# Sequence variants of a minibinder against a Sevenless fibronectin type-III domain

The target is a fibronectin type-III domain of Sevenless, a receptor tyrosine kinase of Drosophila melanogaster. The site consists mainly of β-strands, with hydrophobic side chains flanked by arginines. All structures are computed and each mutation's effect is inferred from the predicted interface, so nothing here is measured.

Target sequence: AGGKPHSLKALLGAQAAKISWKEPERNPYQSADAARSWSYELEVLDVASQSAFSIRNIRGPIFGLQRLQPDNLYQLRVRAINVDGEPGEWTEPLAARTWPL

Starting binder, 89 residues: MKIKIDIAEFIADEKKKTATLRLDIYDEDDNYVKTIFRTMQLESFDFEQLEEDYYYFNAEEENEQAMKLWREIEKVVREVFEELFAEAN

Backbone model:
């Protein structure tokens, strides 16, 4: 399994967010090609409703969210998933609030 | 309610200038719910680079096409989420 992603960040608008992170640190015996083959899962929790969704098999360390509720609190977290489908640890949740319209 | 959307396949068709996403939907207990296919019109894209842009995206290399591709994918994923949410209501 890969390590934990880090530097999770969100740039927010009223109904959109651009989420970014950095890939986990590789151990010294891991090839660069193996690291480039893993994928990510992004989880988005709407705190007020406790509704959540996740997106799996994200290939890059960035993902945009659109059509979010304005003036609304979300919690975001990301994990890496290795080529065998084994997930690593989640990032600490990042609290993020969209702007009002 | 929690759902999971797995971007399970990316199928490019250079003749049609399209790419089709297979999205596998799971519930919070990881039970399979259904599969949804969505086709993106990618007429302005360089299909020679398209699979590399999808599979080997690297934001540090300032790859404009890969950024554009992943923005299209983000739109599709969100539209599917909205459809699933509407069906539950």

In the starting model, the binder's first strand pairs with the target strand running from Ala52 to Arg56. Its second helix lies across target Phe53, Ile55 and Phe63 and reaches Arg67. Each variant is made from and compared with the baseline, meaning the best design so far.

## 1. D6E and I7S

If D6E and I7S were made together, binding would probably be compromised, according to the prediction. Binder Asp6 originally rests against target Arg56 and hydrogen-bonds to Asn57, while binder Ile7 contacts target Ile55 and makes backbone hydrogen bonds with Arg56 and Asn57. The variant cannot be placed reliably on the target. Serine may provide too little hydrophobic surface, but the two mutations cannot be separated. Neither is kept.

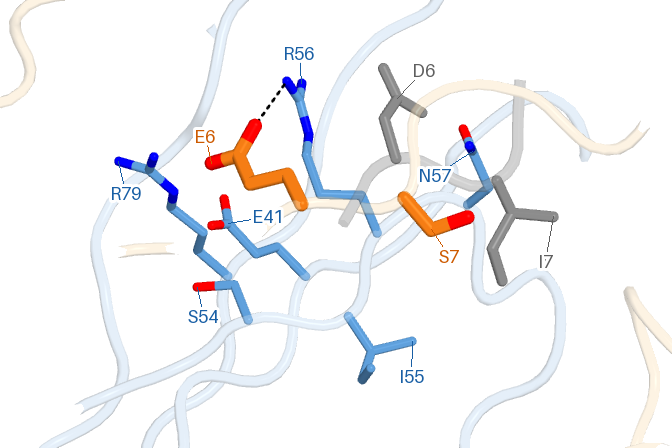
Binder mutations D6E and I7S near target Ile55, Arg56 and Asn57, with old side chains gray, new ones orange and target residues blue. The close-ups each come from a single predicted structure, whose polar contacts are dashed; the text follows the consensus of the predictions, so the two can differ.

## 2. I3F

Set side by side, the I3F variant and the baseline are predicted to bind about equally. In the first strand, Ile3 forms backbone hydrogen bonds with target Ala52 and Ser54 and touches Phe53. Phenylalanine retains only the Ser54 pairing, and binder Asp6 trades its hydrogen bond to target Asn57 for a salt bridge with Arg56. These changes may offset each other, and Ile3 stays.

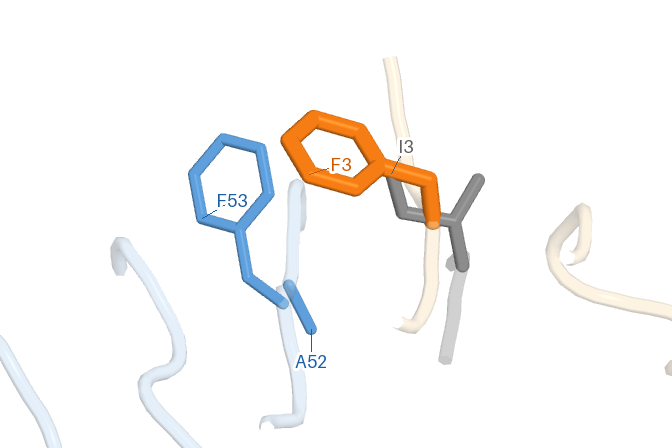
Binder mutation I3F beside target Ala52 and Phe53.

## 3. I7F

The computed verdict on I7F is that it destabilizes binding. The bound arrangement becomes uncertain, leaving the phenylalanine's contacts unknown. Isoleucine, being β-branched, favors strand geometry and may fit against target Ile55 better than a bulky ring does. The baseline keeps Ile7.

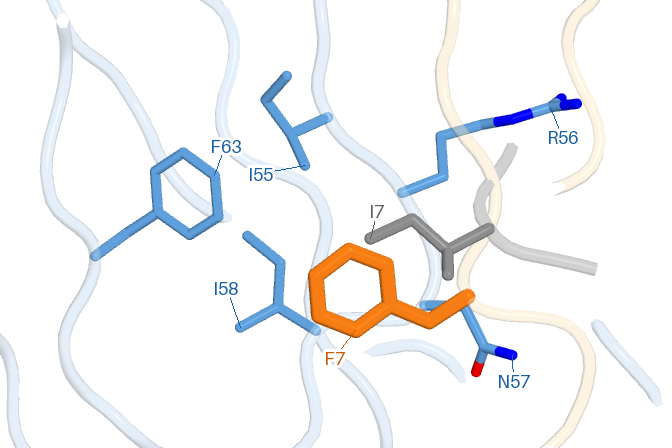
Binder mutation I7F with target Ile55, Ile58 and Phe63.

## 4. E74Q

In the modelled complex, the E74Q variant binds less favorably than the baseline. Glu74, in the binder's second helix, lies against target Phe63 and Gly64 and hydrogen-bonds to the Gly64 backbone. A neutral amide may be a poorer partner for that backbone than a carboxylate, although the variant yields no dependable structure in which to check this. The mutation is dropped.

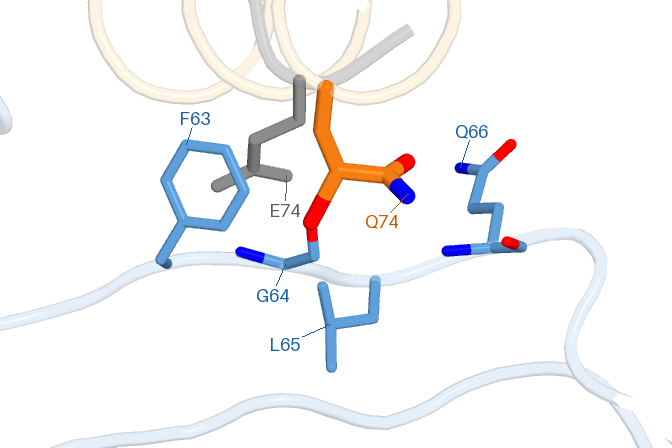
Binder mutation E74Q near target Phe63, Gly64, Leu65 and Gln66.

## 5. W70D

The W70D variant shows poorer predicted binding. From the second helix, Trp70 spreads its ring over target Ile58, Arg59 and Phe63. With aspartate, the binder's position is unresolved. The likely cost is the loss of a broad nonpolar surface, which a negative charge near target Arg59 apparently cannot replace. Trp70 is retained.

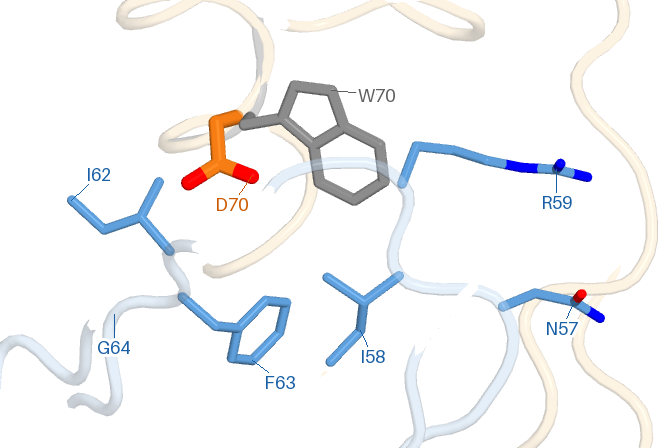
Binder mutation W70D, overlaid on the earlier design's pose, with target Ile58, Arg59 and Phe63.

## 6. R78N

If R78N were made, binding would be expected to improve greatly. Arg78, in the second helix, lies along target Gln66 and Arg67 and hydrogen-bonds to their backbone. Asparagine instead bonds to the backbone of target Gly64 and Gln66 and sits against Leu65 and Gln66. A shorter, neutral side chain plausibly relieves crowding and avoids placing positive charge beside target Arg67. This variant becomes the baseline.

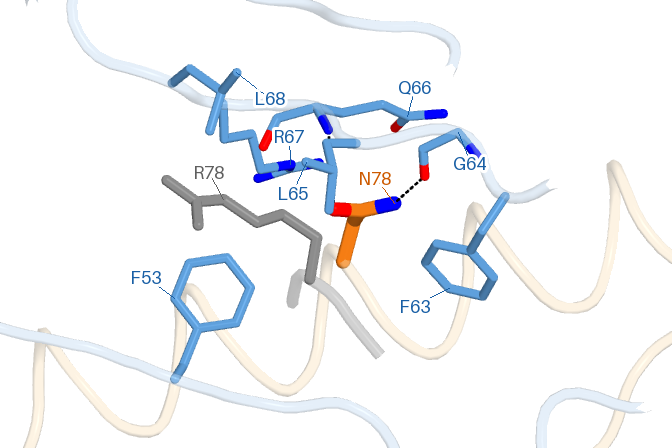
Binder mutation R78N with target Gly64, Leu65, Gln66 and Arg67.

## 7. N78G

Against the new baseline, the N78G variant is predicted to bind more tightly. Glycine gives up the asparagine's hydrogen bonds and only grazes target Gln66 and Arg67. Elsewhere, binder Glu79 gains a salt bridge with target Arg67, and binder Phe85 meets target Ser51. The progression from arginine through asparagine to glycine suggests that room for the helix to settle matters more here than side-chain bonding, despite glycine's usual cost to helix stability. Gly78 is carried forward.

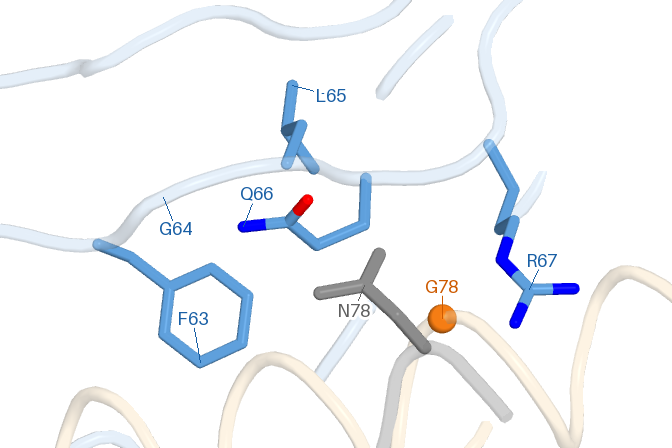
Binder mutation N78G with target Gly64, Gln66 and Arg67.

## 8. V77F

V77F is computed to be strongly destabilizing for binding. Both valine and phenylalanine reach from the second helix to target Ile55 and Phe63. With the larger ring, however, binder Trp70 loses contact with target Ile58, and binder Glu74 with target Phe63. New first-strand contacts, including a salt bridge from Asp6 to target Arg56, do not compensate. The ring probably wedges neighboring helix residues away from the target, and Val77 stays.

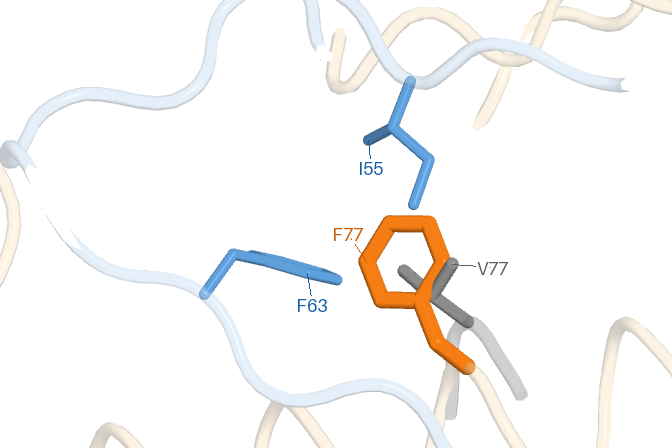
Binder mutation V77F beside target Ile55 and Phe63.

## 9. E74Q with Gly78 present

When modelled on the current baseline, the E74Q variant binds far less favorably. Gln74 still touches target Phe63 and Gly64 but lacks the hydrogen bond to the Gly64 backbone, and binder Phe85 parts from target Phe53. Because glutamine and glutamate are nearly the same size, the result points to the carboxylate and its hydrogen bond. Glu74 is again retained.

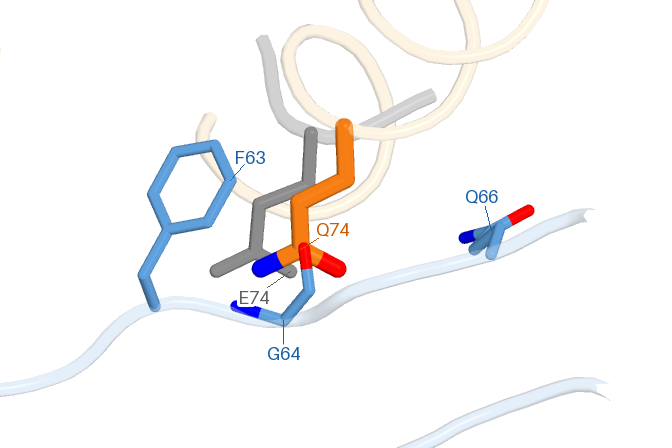
Binder mutation E74Q with target Phe63, Gly64 and Gln66.

## 10. K4I and F81L

The variant combining K4I and F81L shows better predicted binding. In the first strand, Lys4 holds a positive charge close to target Arg56, whereas isoleucine keeps that contact without the repulsion and also touches Ser54. In the second helix, Phe81 contacts target Phe53, Gln66 and Arg67, and leucine keeps only Phe53.

Binder Lys2 also gains contact with target Phe53 and a hydrogen bond to Ser54, binder Asp6 settles against target Arg56, and binder Phe85 leaves target Ser51. Charge relief is a plausible explanation, but neither mutation is tested alone. Both enter the baseline.

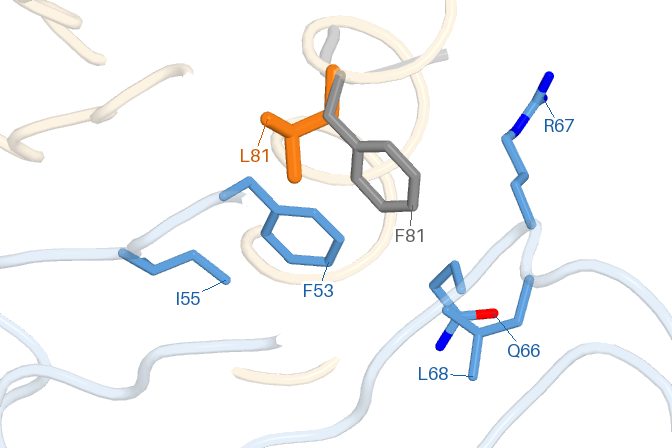
Binder mutation F81L with target Phe53, Gln66 and Arg67.

## 11. K75R and L81E

If K75R and L81E were introduced, predicted binding would be essentially untouched. Lysine and arginine at binder position 75 both merely brush target Gln66. Glu81 maintains the leucine's contact with target Phe53, presumably through its methylene groups. Binder Lys2 and Trp70 lose contact with target Phe53 and Phe63, respectively, at no evident net cost. Neither mutation is adopted.

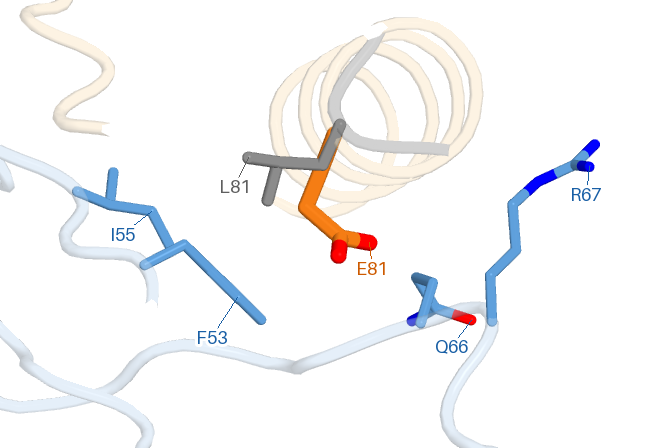
Binder mutation L81E with target Phe53, Ile55, Gln66 and Arg67.

## 12. E79W

Compared with the baseline, the E79W variant is expected to bind about the same. The salt bridge from binder Glu79 to target Arg67 disappears, and tryptophan makes only glancing contact there. That bridge therefore seems dispensable, perhaps because binder Glu82 also pairs with Arg67. Glu79 stays.

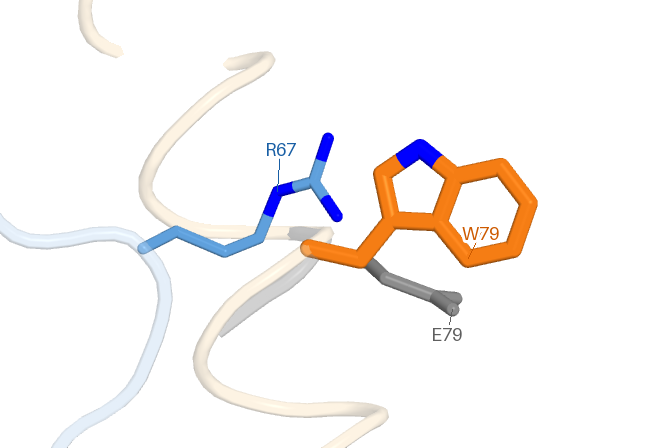
Binder mutation E79W beside target Arg67.

## 13. Y55Q and E74D

Together, Y55Q and E74D are computed to be neutral for binding. Tyr55, in the binder's first helix, has a backbone hydrogen bond with target Arg59, which glutamine scarcely reaches. Binder Asp74 preserves the contacts with target Phe63 and Gly64, including the Gly64 hydrogen bond, although binder Trp70 loses touch with Phe63. Taken with E74Q, this suggests that the carboxylate matters more than side-chain length. The baseline is unchanged.

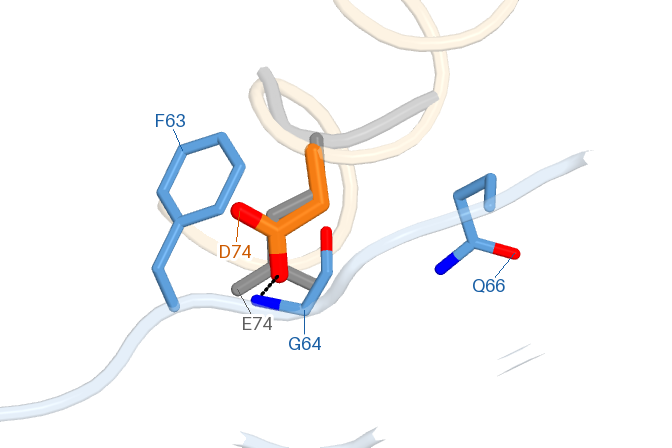
Binder mutation E74D with target Phe63, Gly64 and Gln66.

## 14. E79N

In the modelled complex, the E79N variant binds about as favorably as the baseline. A hydrogen bond from asparagine replaces the salt bridge to target Arg67. As with tryptophan, the position appears not to need a negative charge. The mutation is not carried forward.

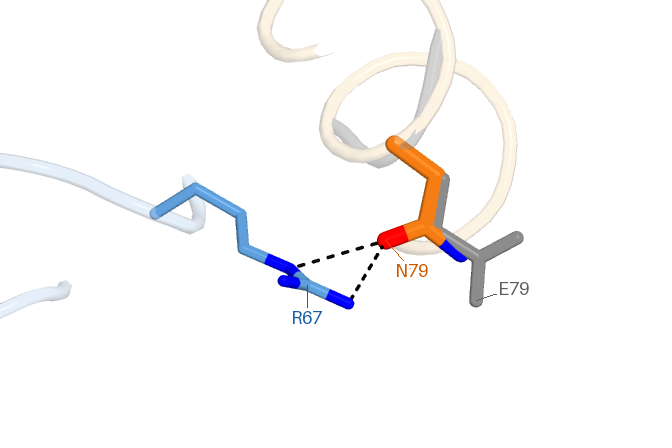
Binder mutation E79N beside target Arg67.

## 15. V77I

The V77I variant shows essentially unchanged predicted binding. Isoleucine sits on target Ile55 and Phe63 as valine does, while binder Trp70 loses its Phe63 contact. The space seems to accept an extra carbon on a β-branched side chain more readily than an aromatic ring. Val77 remains.

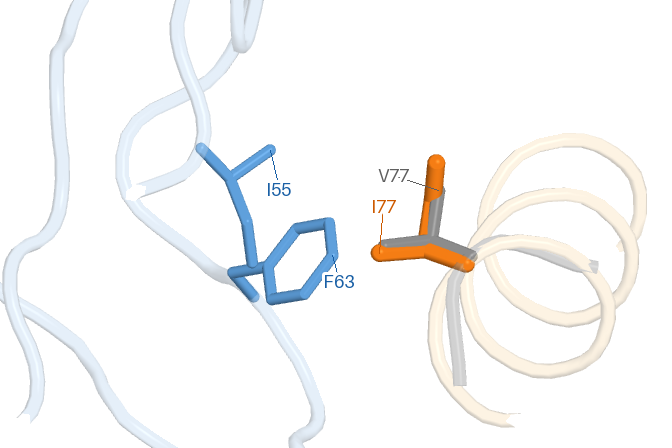
Binder mutation V77I beside target Ile55 and Phe63.

## 16. M1Q

If M1Q were made, binding would be expected to stay much the same. Both residues at the binder's N-terminus pair with target Ala52 through a main-chain hydrogen bond, which probably explains why the side chain matters little. Met1 is kept.

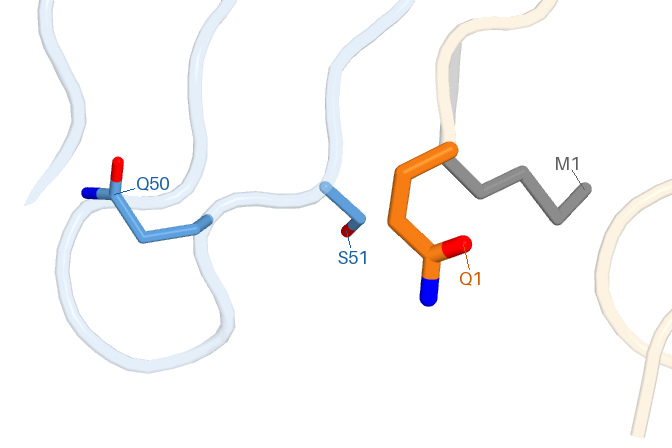
Binder mutation M1Q near target Gln50 and Ser51.

## Final design and target preferences

The best design is variant 10, which carries K4I, R78G and F81L relative to the start. It is predicted to bind far better than the starting binder, and its interface is modelled with confidence.

Final sequence: MKIIIDIAEFIADEKKKTATLRLDIYDEDDNYVKTIFRTMQLESFDFEQLEEDYYYFNAEEENEQAMKLWREIEKVVGEVLEELFAEAN

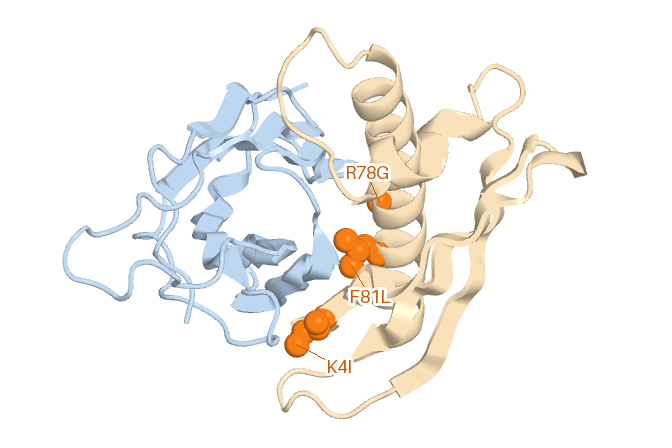
The final complex, with the target pale blue, the binder pale orange and side chains that differ from the start shown as orange spheres.

The predictions favor a binder that pairs a strand with target Ala52 to Arg56 and lays a helix over the adjacent hydrophobic patch. Binder positions 1, 3, 5 and 7 supply the backbone pairing. The side chains that appear to carry the interface are isoleucine at 7, tryptophan at 70, valine or isoleucine at 77, and a carboxylate at 74 facing the backbone of target Gly64. Position 78 does best when small and uncharged, with glycine leading those tried. Isoleucine at 4 and leucine at 81 are favored as a pair, while positions 1, 3 and 79 tolerate the replacements tested.

The predictions disfavor phenylalanine at binder positions 7 or 77, the D6E and I7S combination, aspartate at 70 and glutamine at 74. They also disfavor arginine at 78 and, more tentatively, positive charge beside target Arg56 or Arg67.